Interviewer: The target is a plasmid stabilization protein: MPQVIVTEDAAQGLERCRQFLAAKAPEAAKRAGQAIERQFLLLETAPDIGRPFPEMPELRELVIAFGDSGYVALYHHEPTADAVYVLAFRHQKEAGN

The starting design is a 63-residue minibinder: MNDSFFFDLIWSFFYIIRNGDPDDPKTREELRKILRELKEGDFSPGNQWLVDKLIKIIEKLLE

Here is the predicted structure of the unmutated complex.
Amino acid sequence: MPQVIVTEDAAQGLERCRQFLAAKAPEAAKRAGQAIERQFLLLETAPDIGRPFPEMPELRELVIAFGDSGYVALYHHEPTADAVYVLAFRHQKEAGN
Amino acid sequence: MNDSFFFDLIWSFFYIIRNGDPDDPKTREELRKILRELKEGDFSPGNQWLVDKLIKIIEKLLE
Repeated sequence: MPQVIVTEDAAQGLERCRQFLAAKAPEAAKRAGQAIERQFLLLETAPDIGRPFPEMPELRELVIAFGDSGYVALYHHEPTADAVYVLAFRHQKEAGN
Repeated sequence: MNDSFFFDLIWSFFYIIRNGDPDDPKTREELRKILRELKEGDFSPGNQWLVDKLIKIIEKLLE
């Protein structure tokens, strides 16, 4: 079962998203954190749940629904290291239209 | 070292591919902008394999 490893860039994205939501709606920020944690736990048992990028299948995108929008995590499953590296994390609005 | 800009370029590239026509001149100009940023940028050694791979993909699309 692969270990989920959150890189420095992804951790910064997570904290930015947490701070933005917490400033507006602290209780929603707690629920968003729980939703994100549940999705990252799923990567430990199902590293293929994210959508692969067709031209770069080494990368997958995990979309985490929350409220009217959500978050996206960019990750790479490395079977030889038995790890899933979460490379970047953003609010869905920031990840582009 | 912070590579958030590189990941912004990755997401921009995939948005363009999913929603654009690669033969459309406007789409091709957007791809050229991303390619320029990838070639001119200074990114962490740990991410360089992804940078190089994306460069090759975009160059092939623009041939």

How does it sit?

Designer: Its first helix lays Phe7 and Trp11 across the target's strands, around Leu74 and Ala88. Its third helix covers a target loop carrying Glu55, Met56 and Glu58. Every structure and effect on binding here is computed by a prediction model, not measured.

Interviewer: What does Lys53Leu do in the binder's third helix?

Designer: It ranks far lower than the start. Lys53 lies against target Met56 and forms a salt bridge with Glu58. Leucine cannot pair with that charge, which may matter here, but the variant has no reliable pose.

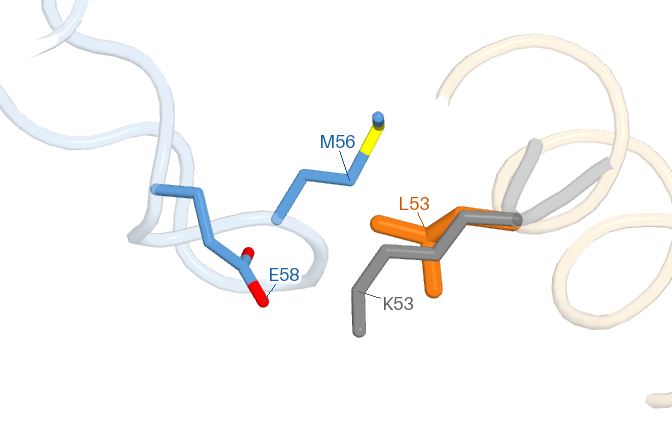
Lys53Leu overlaid on the earlier pose, with the old side chain gray, the new one orange, and target Met56 and Glu58 blue. Throughout, dashed lines are the polar contacts of just the one model drawn; the description keeps to bonds found in a majority of the models.

Interviewer: And Phe14Leu with Tyr15Asp, in the first helix?

Designer: The pair is predicted to impair binding. Phe14 rests on target Phe53 and Met56, while Tyr15 has no steady partner. The new placement is uncertain, and neither substitution can be blamed alone.

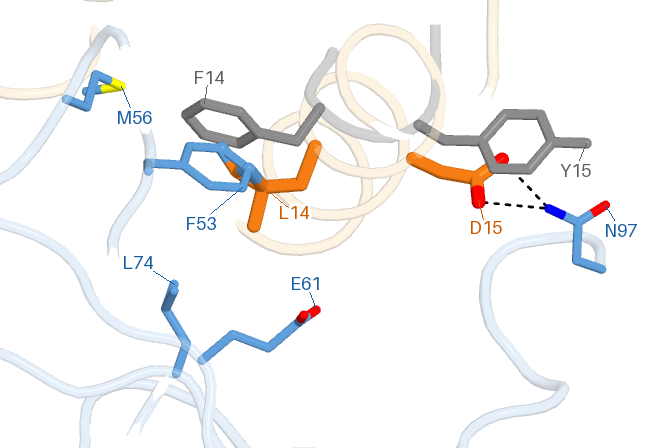
Phe14Leu and Tyr15Asp near target Phe53, Met56, Glu61 and Leu74.

Interviewer: What about Phe7Leu?

Designer: It is inferior by the score. Phe7 touches target Asp9, Leu74, Leu87 and Ala88. A smaller leucine may underfill that mostly nonpolar patch, though no dependable pose confirms this.

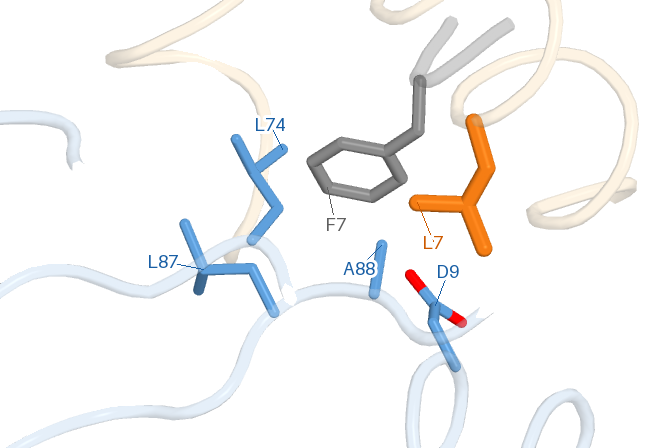
Phe7Leu beside target Asp9, Leu74, Leu87 and Ala88.

Interviewer: Suppose Ile17Met accompanies Lys53Leu?

Designer: That design ranks far lower and cannot be placed confidently. Ile17 has no steady target contact, and methionine there evidently does not offset the change at 53.

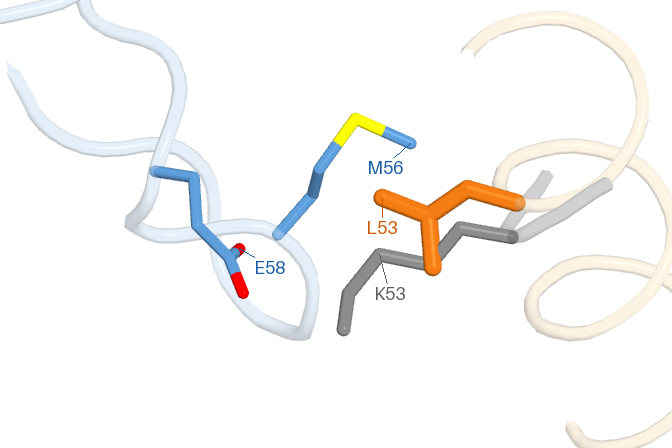
Lys53Leu with target Met56 and Glu58.

Interviewer: How about Trp11Thr with Tyr15Ser?

Designer: They are predicted to destabilize the complex. Trp11 hydrogen-bonds to target Glu61 and spreads over Val72, Leu74, Ala88, Arg90 and Ala95. Threonine probably cannot span that surface, but the pose is unresolved and Ser15 may contribute.

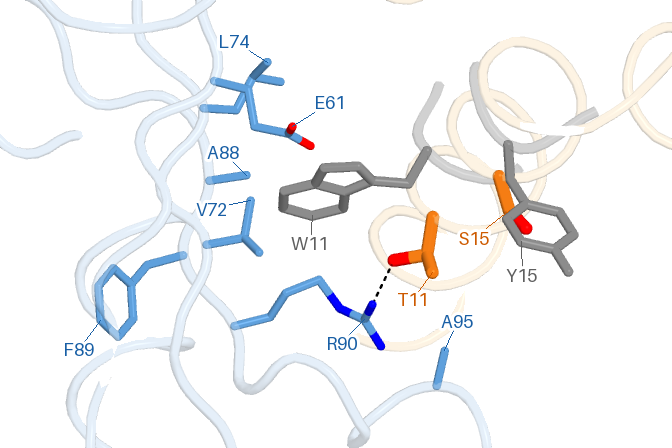
Trp11Thr and Tyr15Ser near target Glu61, Val72, Leu74, Ala88 and Arg90.

Interviewer: And Ile55Lys?

Designer: It ranks about level, so the start remains the baseline. Neither side chain at this third-helix position steadily touches the target, which may explain the indifference.

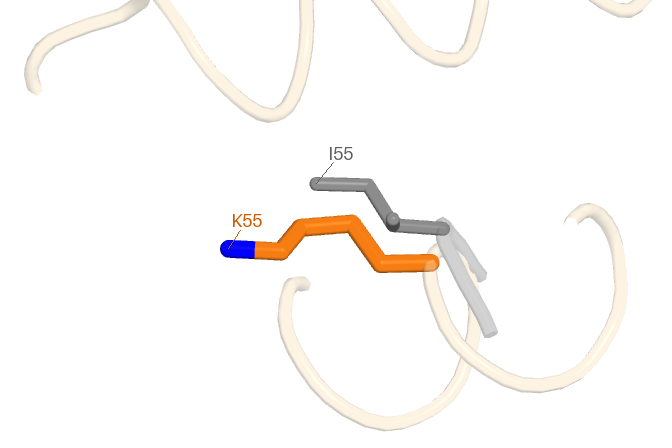
Ile55Lys, with no target residue near enough to draw.

Interviewer: What happens with Ile17Met and Ile57Thr?

Designer: Together they are predicted to improve binding, and they form the new baseline. Met17 reaches target Glu55, as does binder Phe13. Thr57 keeps isoleucine's contacts with target Glu55 and Met56, and its smaller, more polar side chain may suit that acidic loop. Neither earns the credit alone.

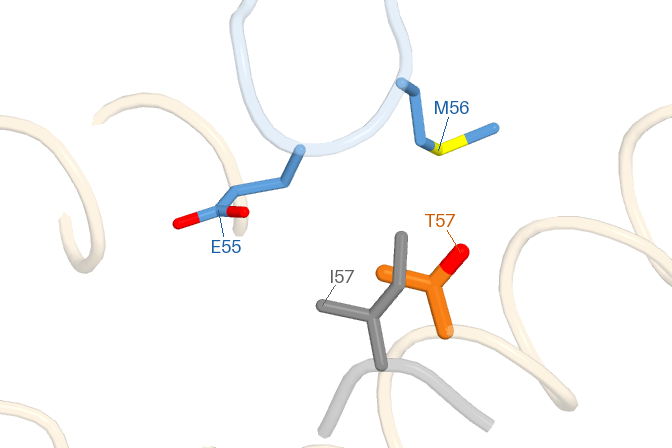
Ile57Thr beside target Glu55 and Met56.

Interviewer: What does Lys53Leu do on this baseline?

Designer: Here it ranks higher and is kept. Leucine gives up the salt bridge but still lies against target Met56 and Glu58, and binder Phe13 gains contact with Met56. Only Thr57 separates this design from the earlier Ile17Met and Lys53Leu pairing, so leucine's value appears to depend on that neighbor, one helical turn away.

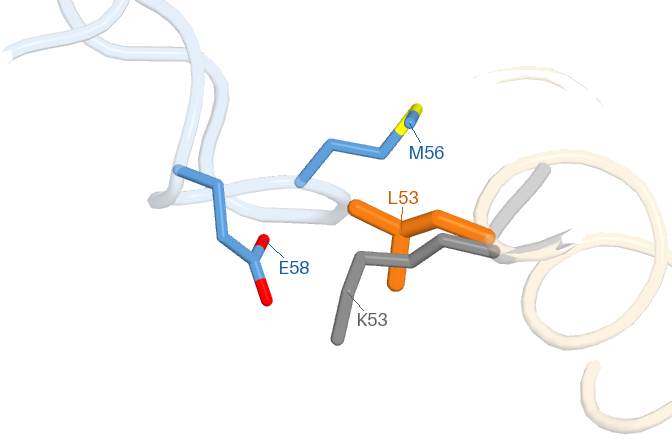
Lys53Leu alongside target Met56 and Glu58.

Interviewer: And Arg18Lys with Asn19Tyr?

Designer: That design is far inferior by the score. In the baseline, Arg18 touches target Phe53 and forms a salt bridge with Glu61. Lys18 loses both while staying near the target's positive Arg51, and Tyr19 finds no steady partner. Binder Trp11 also loses its hydrogen bond to Glu61. Either substitution could be responsible.

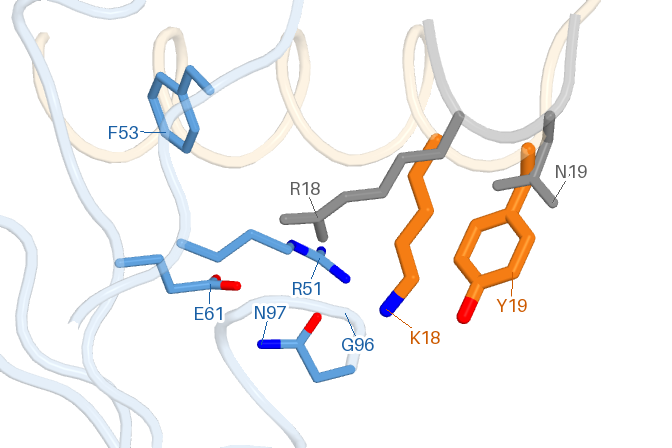
Arg18Lys and Asn19Tyr near target Arg51, Phe53 and Glu61.

Interviewer: What about Asn47His with Leu50Phe, in the third helix?

Designer: They are predicted to destabilize the complex greatly. Asn47 hydrogen-bonds to target Asp9, and Leu50 meets target Leu59. Bulkier rings might disrupt either fit, but there is no trustworthy pose to inspect.

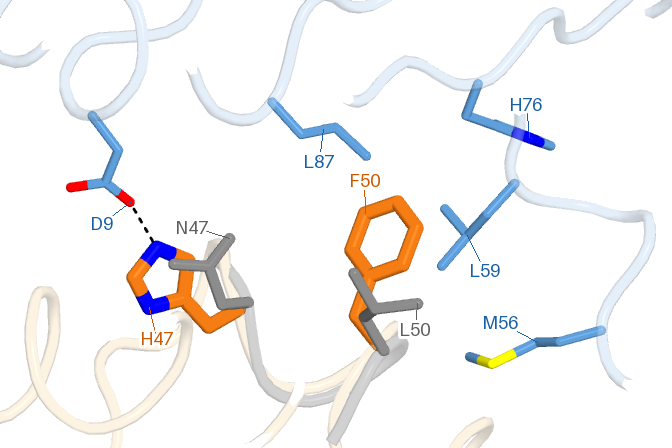
Asn47His and Leu50Phe near target Asp9, Leu59, His76 and Leu87.

Interviewer: And Ile10Leu with Gly46Arg?

Designer: The pair is predicted to stabilize the complex, and both carry forward. Position 10 shifts its contact from target Leu74 to Met56 and Leu59. Where glycine had no partner, Arg46 forms salt bridges with Glu8 and Asp9 on a target helix. Charge pairing and repacking could both contribute.

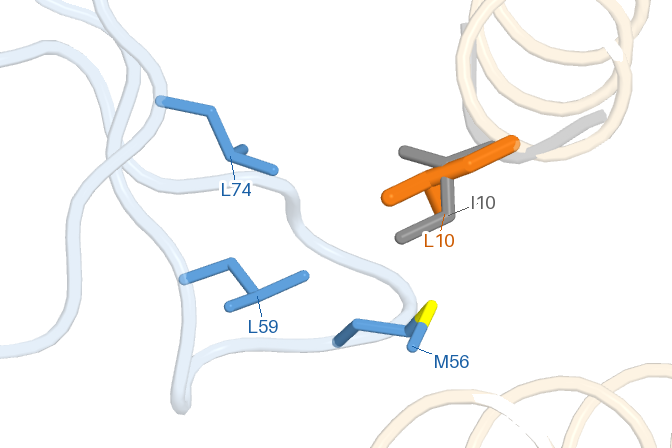
Ile10Leu among target Met56, Leu59 and Leu74.

Interviewer: How does Leu50Glu fare?

Designer: It ranks lower. The side chain leaves target Leu59 for Leu87, and putting a carboxylate among those nonpolar residues is probably costly.

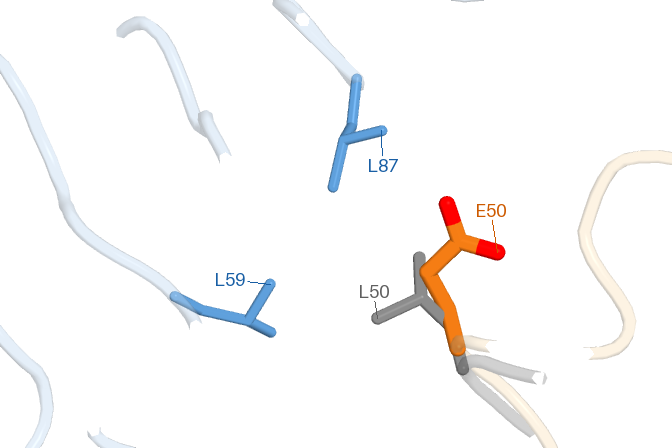
Leu50Glu beside target Leu59 and Leu87.

Interviewer: What about Phe14Leu alone?

Designer: It is superior by the score and joins the baseline. Leu14 keeps target Phe53 and trades Met56 for Leu74. Binder Arg18 gains a hydrogen bond to the backbone of target Arg51, although binder Asp8 loses its salt bridge to target Arg90. The smaller residue may let the helix settle differently. The earlier loss with Phe14Leu could reflect Tyr15Asp or the different baseline.

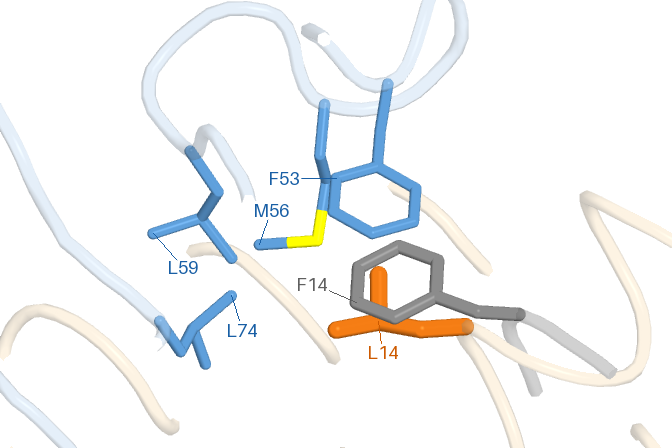
Phe14Leu among target Phe53, Met56, Leu59 and Leu74.

Interviewer: And Leu10Ile, restoring the original residue?

Designer: It is predicted to impair binding, so Leu10 stays. Both isomers touch target Leu74 here, but binder Arg18 loses its bond to the target's Arg51 backbone. Isoleucine branches closer to the main chain, which may nudge the helix.

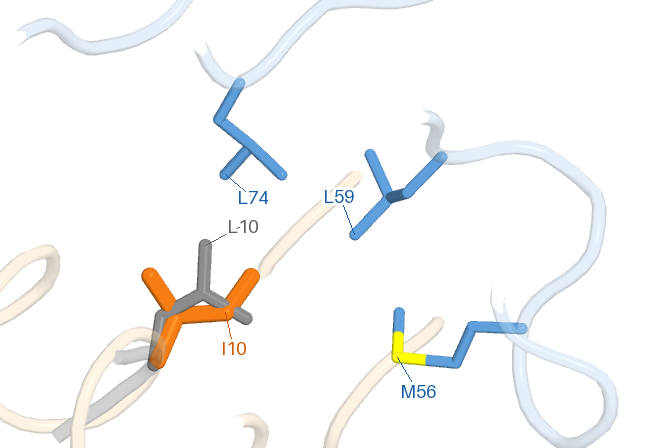
Leu10Ile with target Met56, Leu59 and Leu74.

Interviewer: What do Phe7Trp and Phe13Gly do?

Designer: That design ranks lower. Trp7 keeps target Asp9 and Ala88 and adds Leu87, while Gly13 loses phenylalanine's contact with target Met56. Glycine also tends to weaken helices, but its effect cannot be separated from tryptophan's.

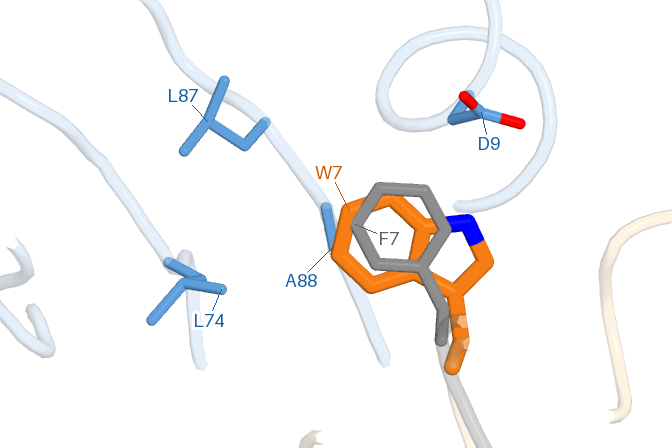
Phe7Trp beside target Asp9, Leu74, Leu87 and Ala88.

Interviewer: And Arg18Lys by itself?

Designer: Predicted binding is essentially unchanged, and the baseline keeps arginine. Lysine loses the hydrogen bonds to the backbone of target Arg51 and Pro52, but retains the Glu61 salt bridge and bonds to Asn97. That casts suspicion on Asn19Tyr in the earlier pair, though the baseline has since changed.

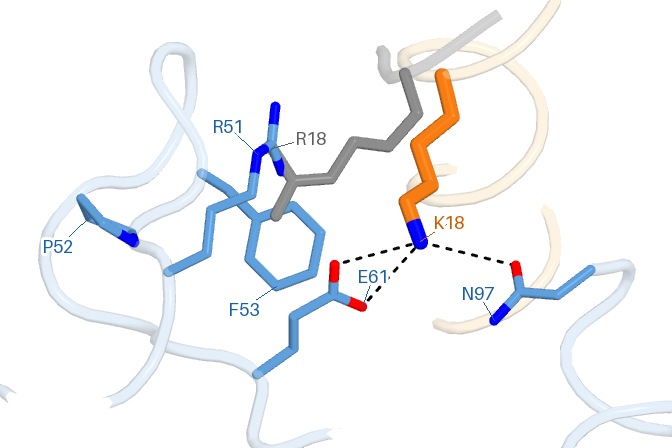
Arg18Lys near target Arg51, Pro52, Phe53, Glu61 and Asn97.

Interviewer: What about Phe13Asp?

Designer: It is predicted to impair binding severely. The contact with target Met56 disappears, as do the hydrogen bonds from binder Arg18 to the target backbone. Aspartate may also be repelled by the acidic loop around Met56.

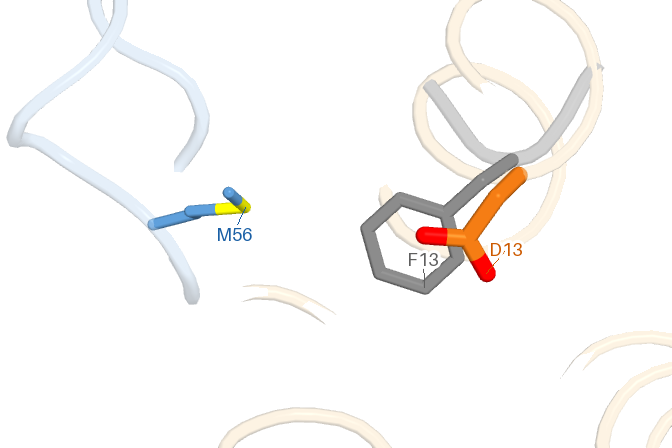
Phe13Asp beside target Met56.

Interviewer: Which design is best overall?

Designer: The one carrying Ile10Leu, Phe14Leu, Ile17Met, Gly46Arg, Lys53Leu and Ile57Thr. It ranks far higher than the start, and its interface is predicted with confidence.

Its sequence is: MNDSFFFDLLWSFLYIMRNGDPDDPKTREELRKILRELKEGDFSPRNQWLVDLLIKTIEKLLE

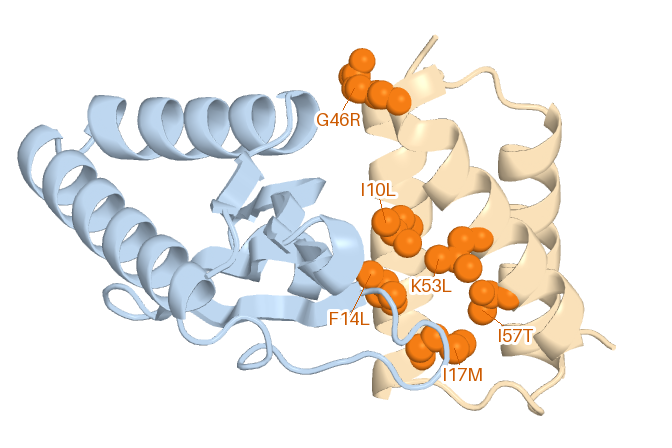
The whole final complex, with the target pale blue, the binder pale orange, and side chains that differ from the start as orange spheres.

Interviewer: So what does this target want from a binder?

Designer: The predictions favor a nonpolar center with closely fitted shapes. Binder Phe7 and Trp11 cover the target's strands, leucines at 10 and 14 meet target Leu74, and Leu50 meets target Leu59. Around the target's Met56 loop, they favor Phe13 and the combination of Met17, Leu53 and Thr57. At the edges, they favor arginine or lysine at 18 for target Glu61. Arg46 and Asn47 complement the target's acidic Glu8 and Asp9 patch, though neither is tested alone.

They disfavor acidic residues at binder positions 13 and 50, leucine at 7, and Leu53 while 57 remains isoleucine. Shrinking Trp11 or enlarging Leu50 also looks unfavorable, though that evidence comes only from paired substitutions.